Mutating an antibody Fv against an HRDC domain-containing protein

The target is an HRDC domain-containing protein: MKVKVFQIRISEEFLTADQNAINDFLEENDVMNTNSKLIEDEMNYWSVLISYQEKKSKPVSSKAVPISEEELSEEEMIIYNKLKDWRSEKAKESQLPAYIIFHNAHLLSIAKQKPSNLEDLEQINGLGKSKTEKYGTEIIEVLENA

The starting Fv, with heavy (H:) and light (L:) chains each numbered sequentially, is: VH: EVQLVESGGGLVQPGKSLKLSCEASGFNINEKAMHWVRQAPGRGLESVAYISNFGSTIKYADAVKGRFTVSRDNAKNLLFLQMNILKSEDTAMYYCARQTRSLQYWGQGTMVTVSS VL: DIQMTQSPSSLPASLGDRVTINCQASQDVSNALNWYQQKPGKAPKLLIYYKTKLADGVPSRFSGSGSGRDSSFTISSLESEDIGSYYCQQDRTSPVTFGPGTKLEIK

Predicted complex (target, then binder):
């Protein structure tokens, strides 16, 4: 059993993004318990403590050895760096940690496989439908503009 | 700079086979998902076949499943559509198209007429 | 397969008119909806991708909008070169599927 803390900022700018982050986490994990408390500060937010267990993964037969940066070609490294830049800007806009947007492992796989559409993107390394719907067209734009 | 050129169309009798080719230039054919799309005379556009970059995913329209096969020759930069057991309903202009956010790059088409 | 519908099927209009074509998918396609123009005897040409984005080299009089399963394509001021057929298309799920088309004719 593991625990994680989320902040859900109460503002027009951030509320939807913060809710989406916790909802993505709930979709990816088996939640056992939640506790929440309203924190009044310069920006009010809900502090949410979640007790959870990682879901039993589907068979990992399609997930080969994790890709490292050393395995990328020169072209793939250029793409990977553009994806990291995109993630950094998205994280700043949302005031979320970069790993909530995408883990490095996801970006490495995207740079290697270069999916052409949302359906192919959705198939990469267990990327969920939720992340594909939120970010997929932006990812495809980065790949096509690289 | 990106160009796609179809060939191999023609007049063919029902029940026979035909193989279409699409030659790509300006990019490597294995780097992008590719589509075959057809248009019957006076009709709209209909997707026929899809092959992902590197070929890990292949999909077909229901009307052609089991009869048509899409493939690539990466060394020659060619996309193929093998059409078996042709029917009069398969009469159409056949286009190859490259996925770039959407189907931005199309060939000029090659006409396939299936008639007795 | 995702079914696509389009209206109107035929659209006569005068030069300078504002023209709107509607498209509906049988299910939500996210932003993966595109618009194509096809001239007689030619391959389709991409105009709008991802519902609202203008393809390279496409005049700004063309625009797209929509949400959920519904999308619209608009020509703000019709020009004589805009004669042709217009298709919406989804590429959220393979196989990609096209609307039945709208034939735009200038009176």
């Amino acid at each position: 059993m593991k625990v994680k803390v989320f902040q859900i900022r109460i503002s027009e700018e951030f509320l939807t993004a913060d809710q989406n982050a916790i909802n993505d986490f709930l979709e990816e994990n088996d939640v056992m318990n939640t506790n929440s408390k309203l924190i009044e500060d310069e920006m009010n937010y809900w502090s949410v403590l979640i007790s959870y267990q990682e879901k039993k993964s589907k068979p990992v037969s399609s997930k080969a050895v994790p890709i490292s940066e050393e395995e990328l070609s020169e072209e793939e490294m250029i793409i990977y760096n553009k994806l990291k830049d995109w993630r950094s800007e998205k994280a700043k806009e949302s005031q979320l940690p970069a790993y909530i947007i995408f883990h490095n492992a996801h970006l490495l796989s995207i740079a290697k496989q270069k999916p052409s559409n949302l359906e192919d993107l959705e198939q990469i390394n267990g990327l969920g439908k939720s992340k594909t719907e939120k970010y997929g067209t932006e990812i495809i734009e980065v790949l096509e503009n690289a | 700079e990106v160009q796609l050129v179809e060939s191999g169309g023609g007049l063919v009798q029902p029940g026979k086979s035909l193989k279409l080719s699409c030659e790509a230039s300006g990019f490597n054919i294995n780097e992008k998902a590719m589509h075959w799309v057809r248009q019957a005379p006076g009709r709209g556009l209909e997707s026929v076949a899809y092959i992902s970059n590197f070929g890990s995913t292949i999909k077909y329209a229901d009307a052609v499943k089991g009869r048509f096969t899409v493939s690539r020759d990466n060394a020659k930069n060619l996309l193929f559509l093998q059409m078996n057991i042709l029917k009069s309903e398969d009469t159409a202009m056949y286009y190859c198209a490259r996925q770039t956010r959407s189907l931005q790059y199309w060939g000029q088409g090659t006409m396939v007429t299936v008639s007795s | 397969d995702i079914q696509m519908t389009q209206s109107p099927s035929s659209l006569p209009a005068s030069l300078g008119d504002r023209v709107t074509i509607n498209c509906q998918a049988s299910q939500d396609v996210s932003n993966a909806l595109n618009w194509y123009q096809q001239k007689p005897g030619k391959a389709p040409k991409l105009l709008i991708y991802y519902k609202t984005k203008l393809a390279d080299g496409v005049p700004s009089r063309f625009s797209g909008s929509g949400s959920g399963r519904d999308s619209s394509f608009t020509i703000s001021s019709l020009e004589s070169e805009d004669i042709g057929s217009y298709y919406c298309q989804q590429d959220r799920t393979s196989p990609v599927t096209f609307g039945p088309g709208t034939k735009l004719e200038i009176k």

All structures and binding outcomes here are computed predictions, not experimental measurements.

Mutating H:threonine 100 to phenylalanine and L:arginine 92 to tyrosine yields a far looser predicted binder. In the parent sequence, meaning the best design so far, H:Thr100 in CDR-H3 rests against target Glu144, while L:Arg92 in CDR-L3 lies on target Leu118 and forms salt bridges with Glu122 and Glu133. The mutant cannot be placed reliably on the target.

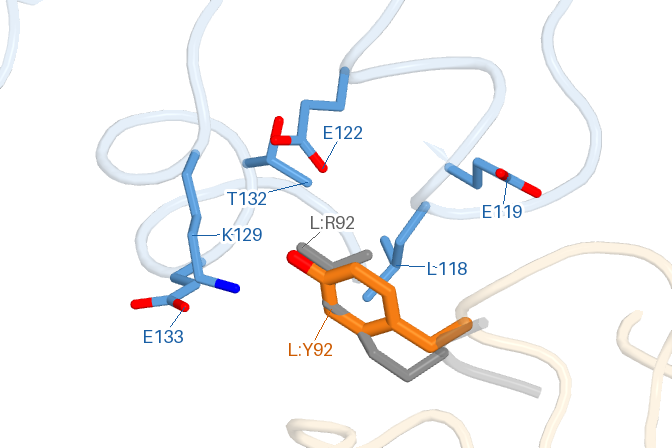
L:arginine 92 to tyrosine, old side chain gray and new orange, with target residues including Leu118, Glu122 and Glu133 in blue. Dashes in these pictures mark polar contacts in a single prediction; the description keeps to bonds found in a majority of the models.

With H:glutamine 104 to alanine and L:arginine 92 to tyrosine, the binder is predicted to rank far below the parent sequence. H:Gln104 has no stable target contact to lose, and again no dependable binding mode emerges.

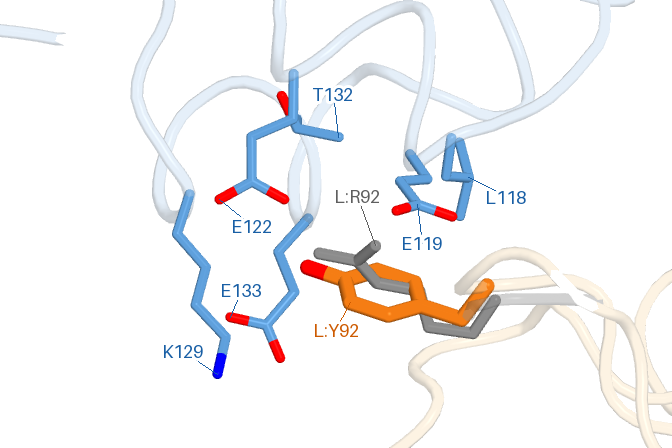
L:arginine 92 to tyrosine beside target Leu118, Glu119 and Glu122.

Grafting H:phenylalanine 54 to glycine and L:arginine 92 to tyrosine onto the parent sequence greatly loosens its modelled grip. H:Phe54 in CDR-H2 only grazes target Gln113, though glycine could make the loop floppier. The mutant's placement is too uncertain to tell.

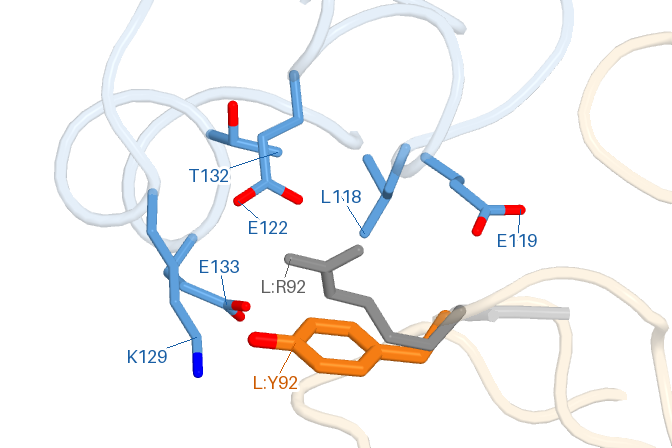
L:arginine 92 to tyrosine, overlaid on the parent's pose, near target Glu122 and Glu133.

Next to the parent sequence, the mutant with H:threonine 100 to alanine and L:arginine 92 to tyrosine is expected to bind far worse. Alanine shortens the side chain that meets target Glu144, and the complex is again ill-defined. Losing the arginine's salt bridges without compensation may be the shared problem, but none of these mutants isolates it.

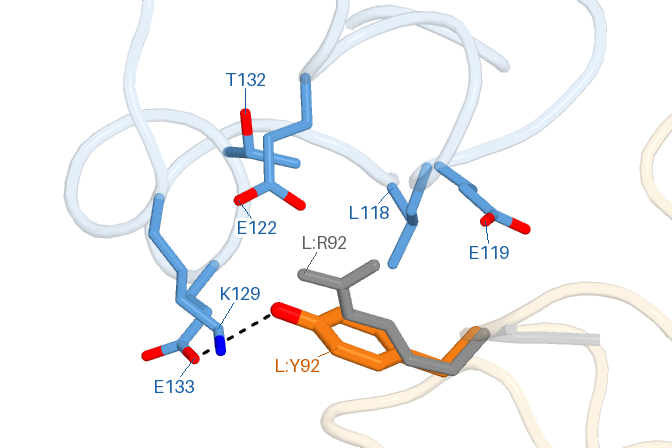
L:arginine 92 to tyrosine with target Leu118, Lys129 and Glu133.

Mutating L:arginine 92 to tyrosine and L:proline 95 to leucine yields a tighter predicted binder, which becomes the parent sequence. In place of the salt bridges, L:Tyr92 hydrogen-bonds to target Glu122 and lies against Leu118 and Glu119, pairing its backbone with theirs. L:Ser30, L:Thr93 and L:Ser94 gain contacts, while the heavy chain loses some at target Ser116 and Glu141. L:Leu95, like the proline, makes no lasting contact, so I suspect that replacing the rigid ring lets CDR-L3 settle into a shape that suits tyrosine.

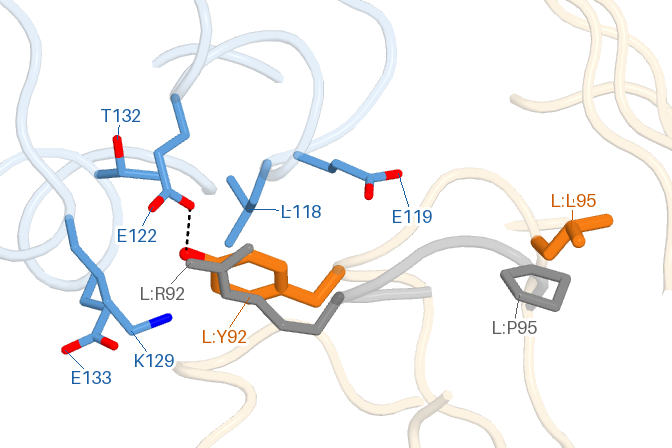
L:arginine 92 to tyrosine and L:proline 95 to leucine, with target Leu118, Glu119 and Glu122.

With H:lysine 32 to asparagine and L:aspartate 91 to histidine, predicted binding falls far below that of the parent sequence. The first removes a CDR-H1 salt bridge to target Glu144, and the second puts a ring where aspartate brushed target Asn117 and Leu118. Without a trustworthy structure, the cause stays open.

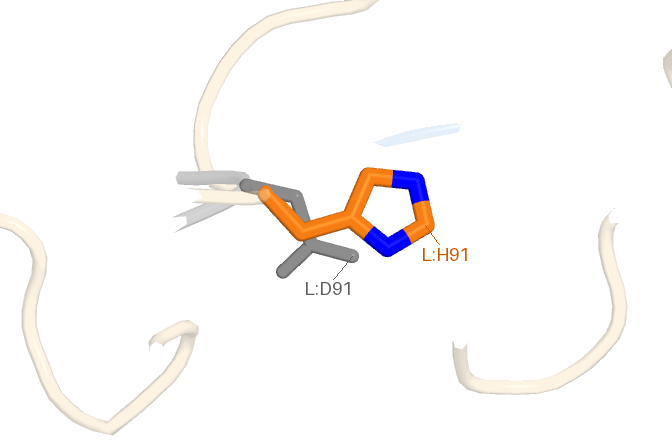
L:aspartate 91 to histidine, with no target residue near enough to draw.

Introducing H:tyrosine 50 to asparagine and H:lysine 59 to arginine sharply weakens the computed grip. In the parent's CDR-H2, H:Tyr50 hydrogen-bonds to target Asn117 and Asp120, and H:Lys59 pairs with target Glu119. Arginine keeps the charge, whereas asparagine may be too short to reach, but the mutant has no reliable pose in which to check this.

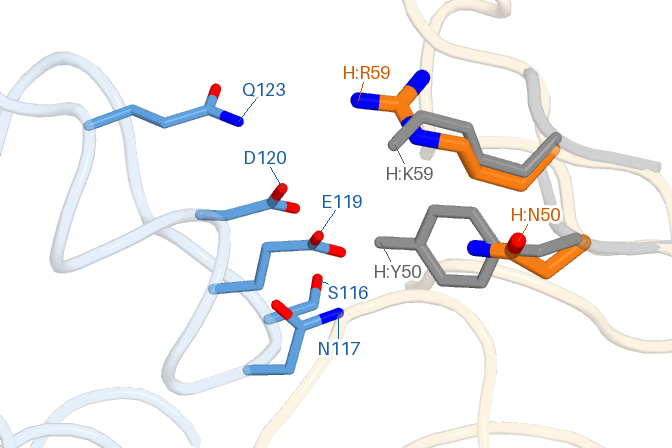
H:tyrosine 50 to asparagine and H:lysine 59 to arginine, overlaid on the parent's pose, near target Asn117, Glu119 and Asp120.

Compared with the parent sequence, the mutant with H:serine 52 to lysine and L:asparagine 31 to aspartate is predicted to bind far better, and both mutations are kept. Where serine made no consistent contact, H:Lys52 hydrogen-bonds to the backbone of target Lys114, and H:Tyr50 gains a bond to target Ser116. L:Asp31 in CDR-L1 sits on target Thr137 as asparagine did. Lysine's reach is a plausible explanation, although the two effects cannot be separated.

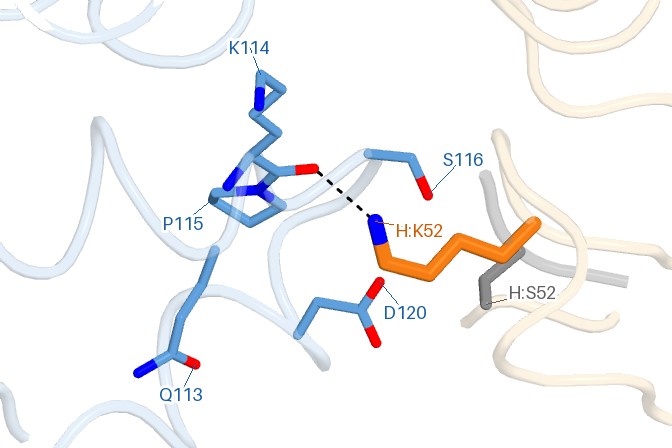
H:serine 52 to lysine beside target Gln113, Lys114 and Ser116.

Changing H:asparagine 53 to aspartate and L:valine 29 to methionine gives a looser binder in the prediction. H:Asp53 gives up glancing contacts with target Lys114 and Ser116, and H:Tyr50 loses its bond to that serine. L:Met29 just skims target Leu118, as valine did. Perhaps a carboxylate is unwelcome beside this target loop's backbone carbonyls.

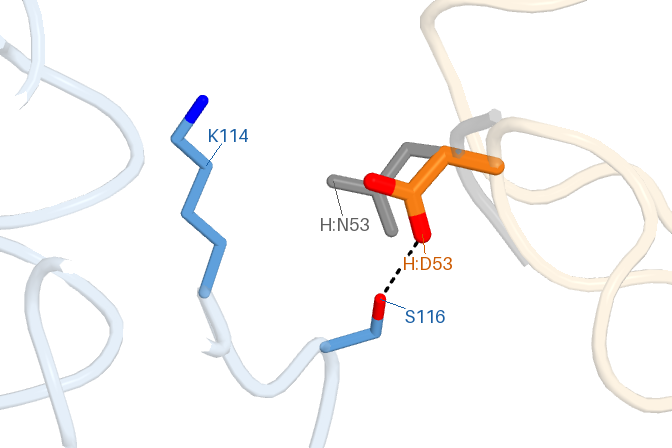
H:asparagine 53 to aspartate near target Lys114 and Ser116.

With H:threonine 100 to aspartate and L:tyrosine 92 to histidine, the binder is expected to rank far below the parent sequence. H:Asp100 brings a negative charge close to target Glu144, probably repelling it. L:His92 keeps the hydrogen bond to target Glu122 but loses the backbone bond to Leu118 and the packing against Glu119. Heavy-chain bonds to target Lys114 and Ser116 also disappear.

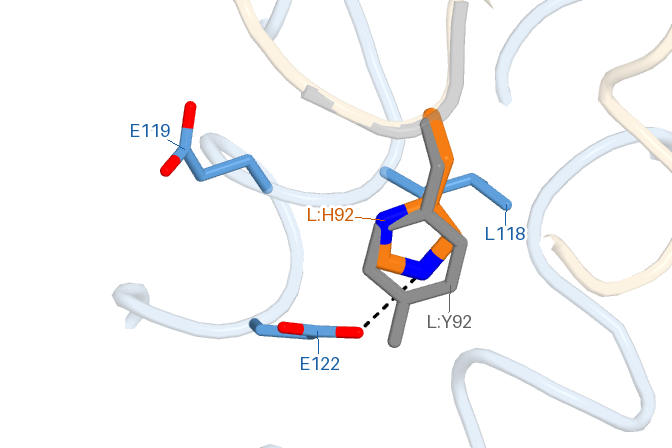
L:tyrosine 92 to histidine, the parent overlaid on the new pose, with target Leu118, Glu119 and Glu122.

Grafting L:serine 30 to phenylalanine and L:serine 94 to histidine onto the parent sequence greatly loosens its predicted grip. Both rings find packing, L:Phe30 against target Leu118, Lys129, Thr132 and Glu133, and L:His94 against target Glu119 and Asp120. However, the serines' hydrogen bonds to the target's Glu133 backbone and Asn117 go, as do the H:Lys32 salt bridge and packing at target Glu141. The added bulk may shift how the Fv sits.

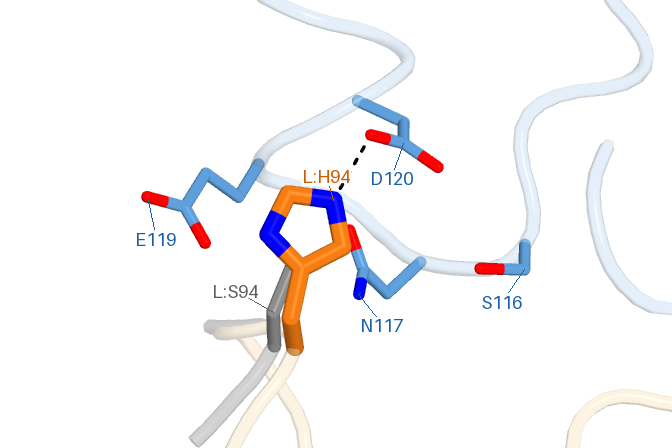
L:serine 94 to histidine beside target Asn117, Glu119 and Asp120.

Next to the parent sequence, the mutant with H:threonine 100 to leucine and H:arginine 101 to proline is modelled as binding about equally well, and is not adopted. Leucine meets target Glu144 more fully than threonine now does, while proline only brushes target Glu141, on which arginine rested. Gain and loss may cancel.

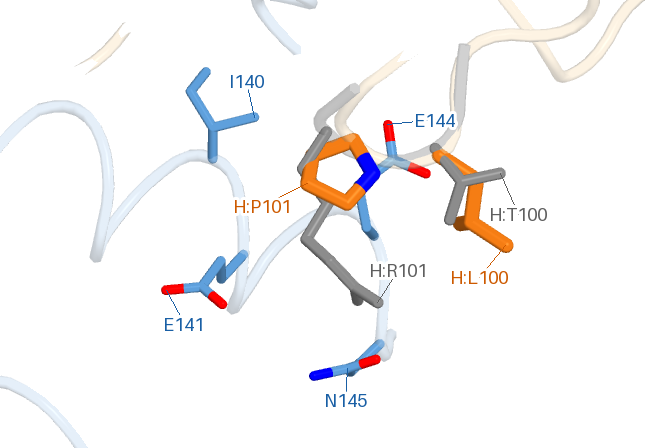
H:threonine 100 to leucine and H:arginine 101 to proline, with target Ile140, Glu141 and Glu144.

Mutating L:serine 30 to glycine and L:tyrosine 49 to threonine yields a much looser predicted binder. Glycine drops the hydrogen bond and packing at target Glu133, and the framework residue L:Thr49 loses tyrosine's faint contact with target Glu141. H:Gln99 also releases target Ser116, and new bonds to target Glu141 and Thr137 apparently do not compensate.

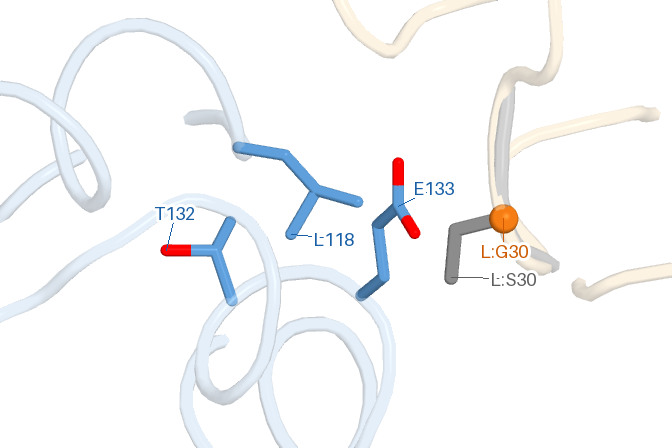
L:serine 30 to glycine near target Leu118, Thr132 and Glu133.

With H:tyrosine 50 to arginine and L:tyrosine 92 to arginine, the binder is predicted to rank alongside the parent sequence, which stays in place. H:Arg50 keeps the bond to target Ser116 and adds a salt bridge to Asp120. L:Arg92 recovers its bridges to target Glu122 and Glu133 but forfeits the backbone pairing. Charge pairing on this acidic surface seems to roughly repay the lost hydrogen bonds.

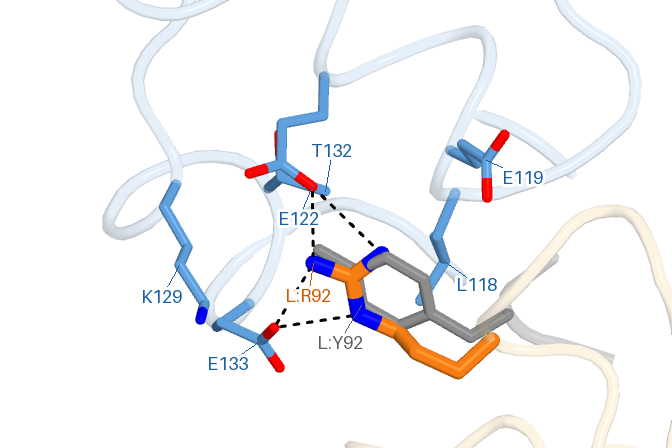
L:tyrosine 92 to arginine with target Leu118, Glu122 and Glu133.

Grafting H:threonine 100 to phenylalanine and L:aspartate 91 to serine onto the parent sequence improves its computed grip, and both are kept. H:Phe100 lies against target Glu144, and H:Arg101 gains a backbone hydrogen bond to that residue and a salt bridge to target Glu141, though H:Lys32 loses its bridge. L:Ser91, like aspartate, hardly meets target Asn117, but shedding a negative charge near an acidic surface may help too.

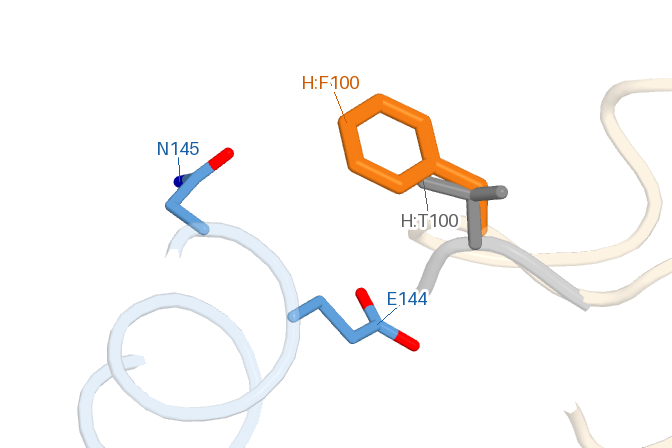
H:threonine 100 to phenylalanine beside target Glu144 and Asn145.

This mutant is the best design overall and is predicted to bind far better than the start: VH: EVQLVESGGGLVQPGKSLKLSCEASGFNINEKAMHWVRQAPGRGLESVAYIKNFGSTIKYADAVKGRFTVSRDNAKNLLFLQMNILKSEDTAMYYCARQFRSLQYWGQGTMVTVSS VL: DIQMTQSPSSLPASLGDRVTINCQASQDVSDALNWYQQKPGKAPKLLIYYKTKLADGVPSRFSGSGSGRDSSFTISSLESEDIGSYYCQQSYTSLVTFGPGTKLEIK

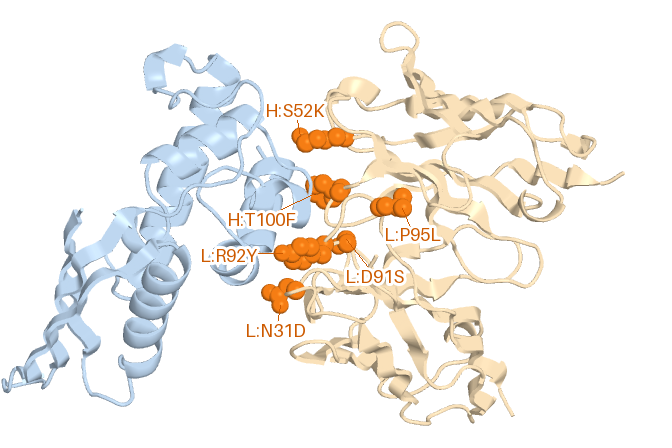
The final complex, target pale blue and binder pale orange, with side chains that differ from the start as orange spheres.

The predictions favor hydrogen bonding along the target from Gln113 to Glu122. H:Lys52, H:Asn53 and H:Gln99 engage its backbone, and H:50 seems to need a long hydrogen-bond donor such as tyrosine or arginine. L:Ser94 and L:Tyr92 cover the rest, although the tyrosine is favored only in company with L:Leu95, and arginine remains an alternative at L:92.

From target Glu133 to Glu144, they favor a small hydroxyl at L:30, a large hydrophobic side chain at H:100, and positive charges, H:Arg101 and L:Lys53, facing target Glu141. L:Asp31 and L:Tyr50 rest on target Thr137.

They disfavor designs with aspartate at H:53 or H:100, asparagine at H:50, glycine or phenylalanine at L:30, or histidine at L:91, L:92 or L:94. Because the mutations all came in pairs, each single-position preference is an inference.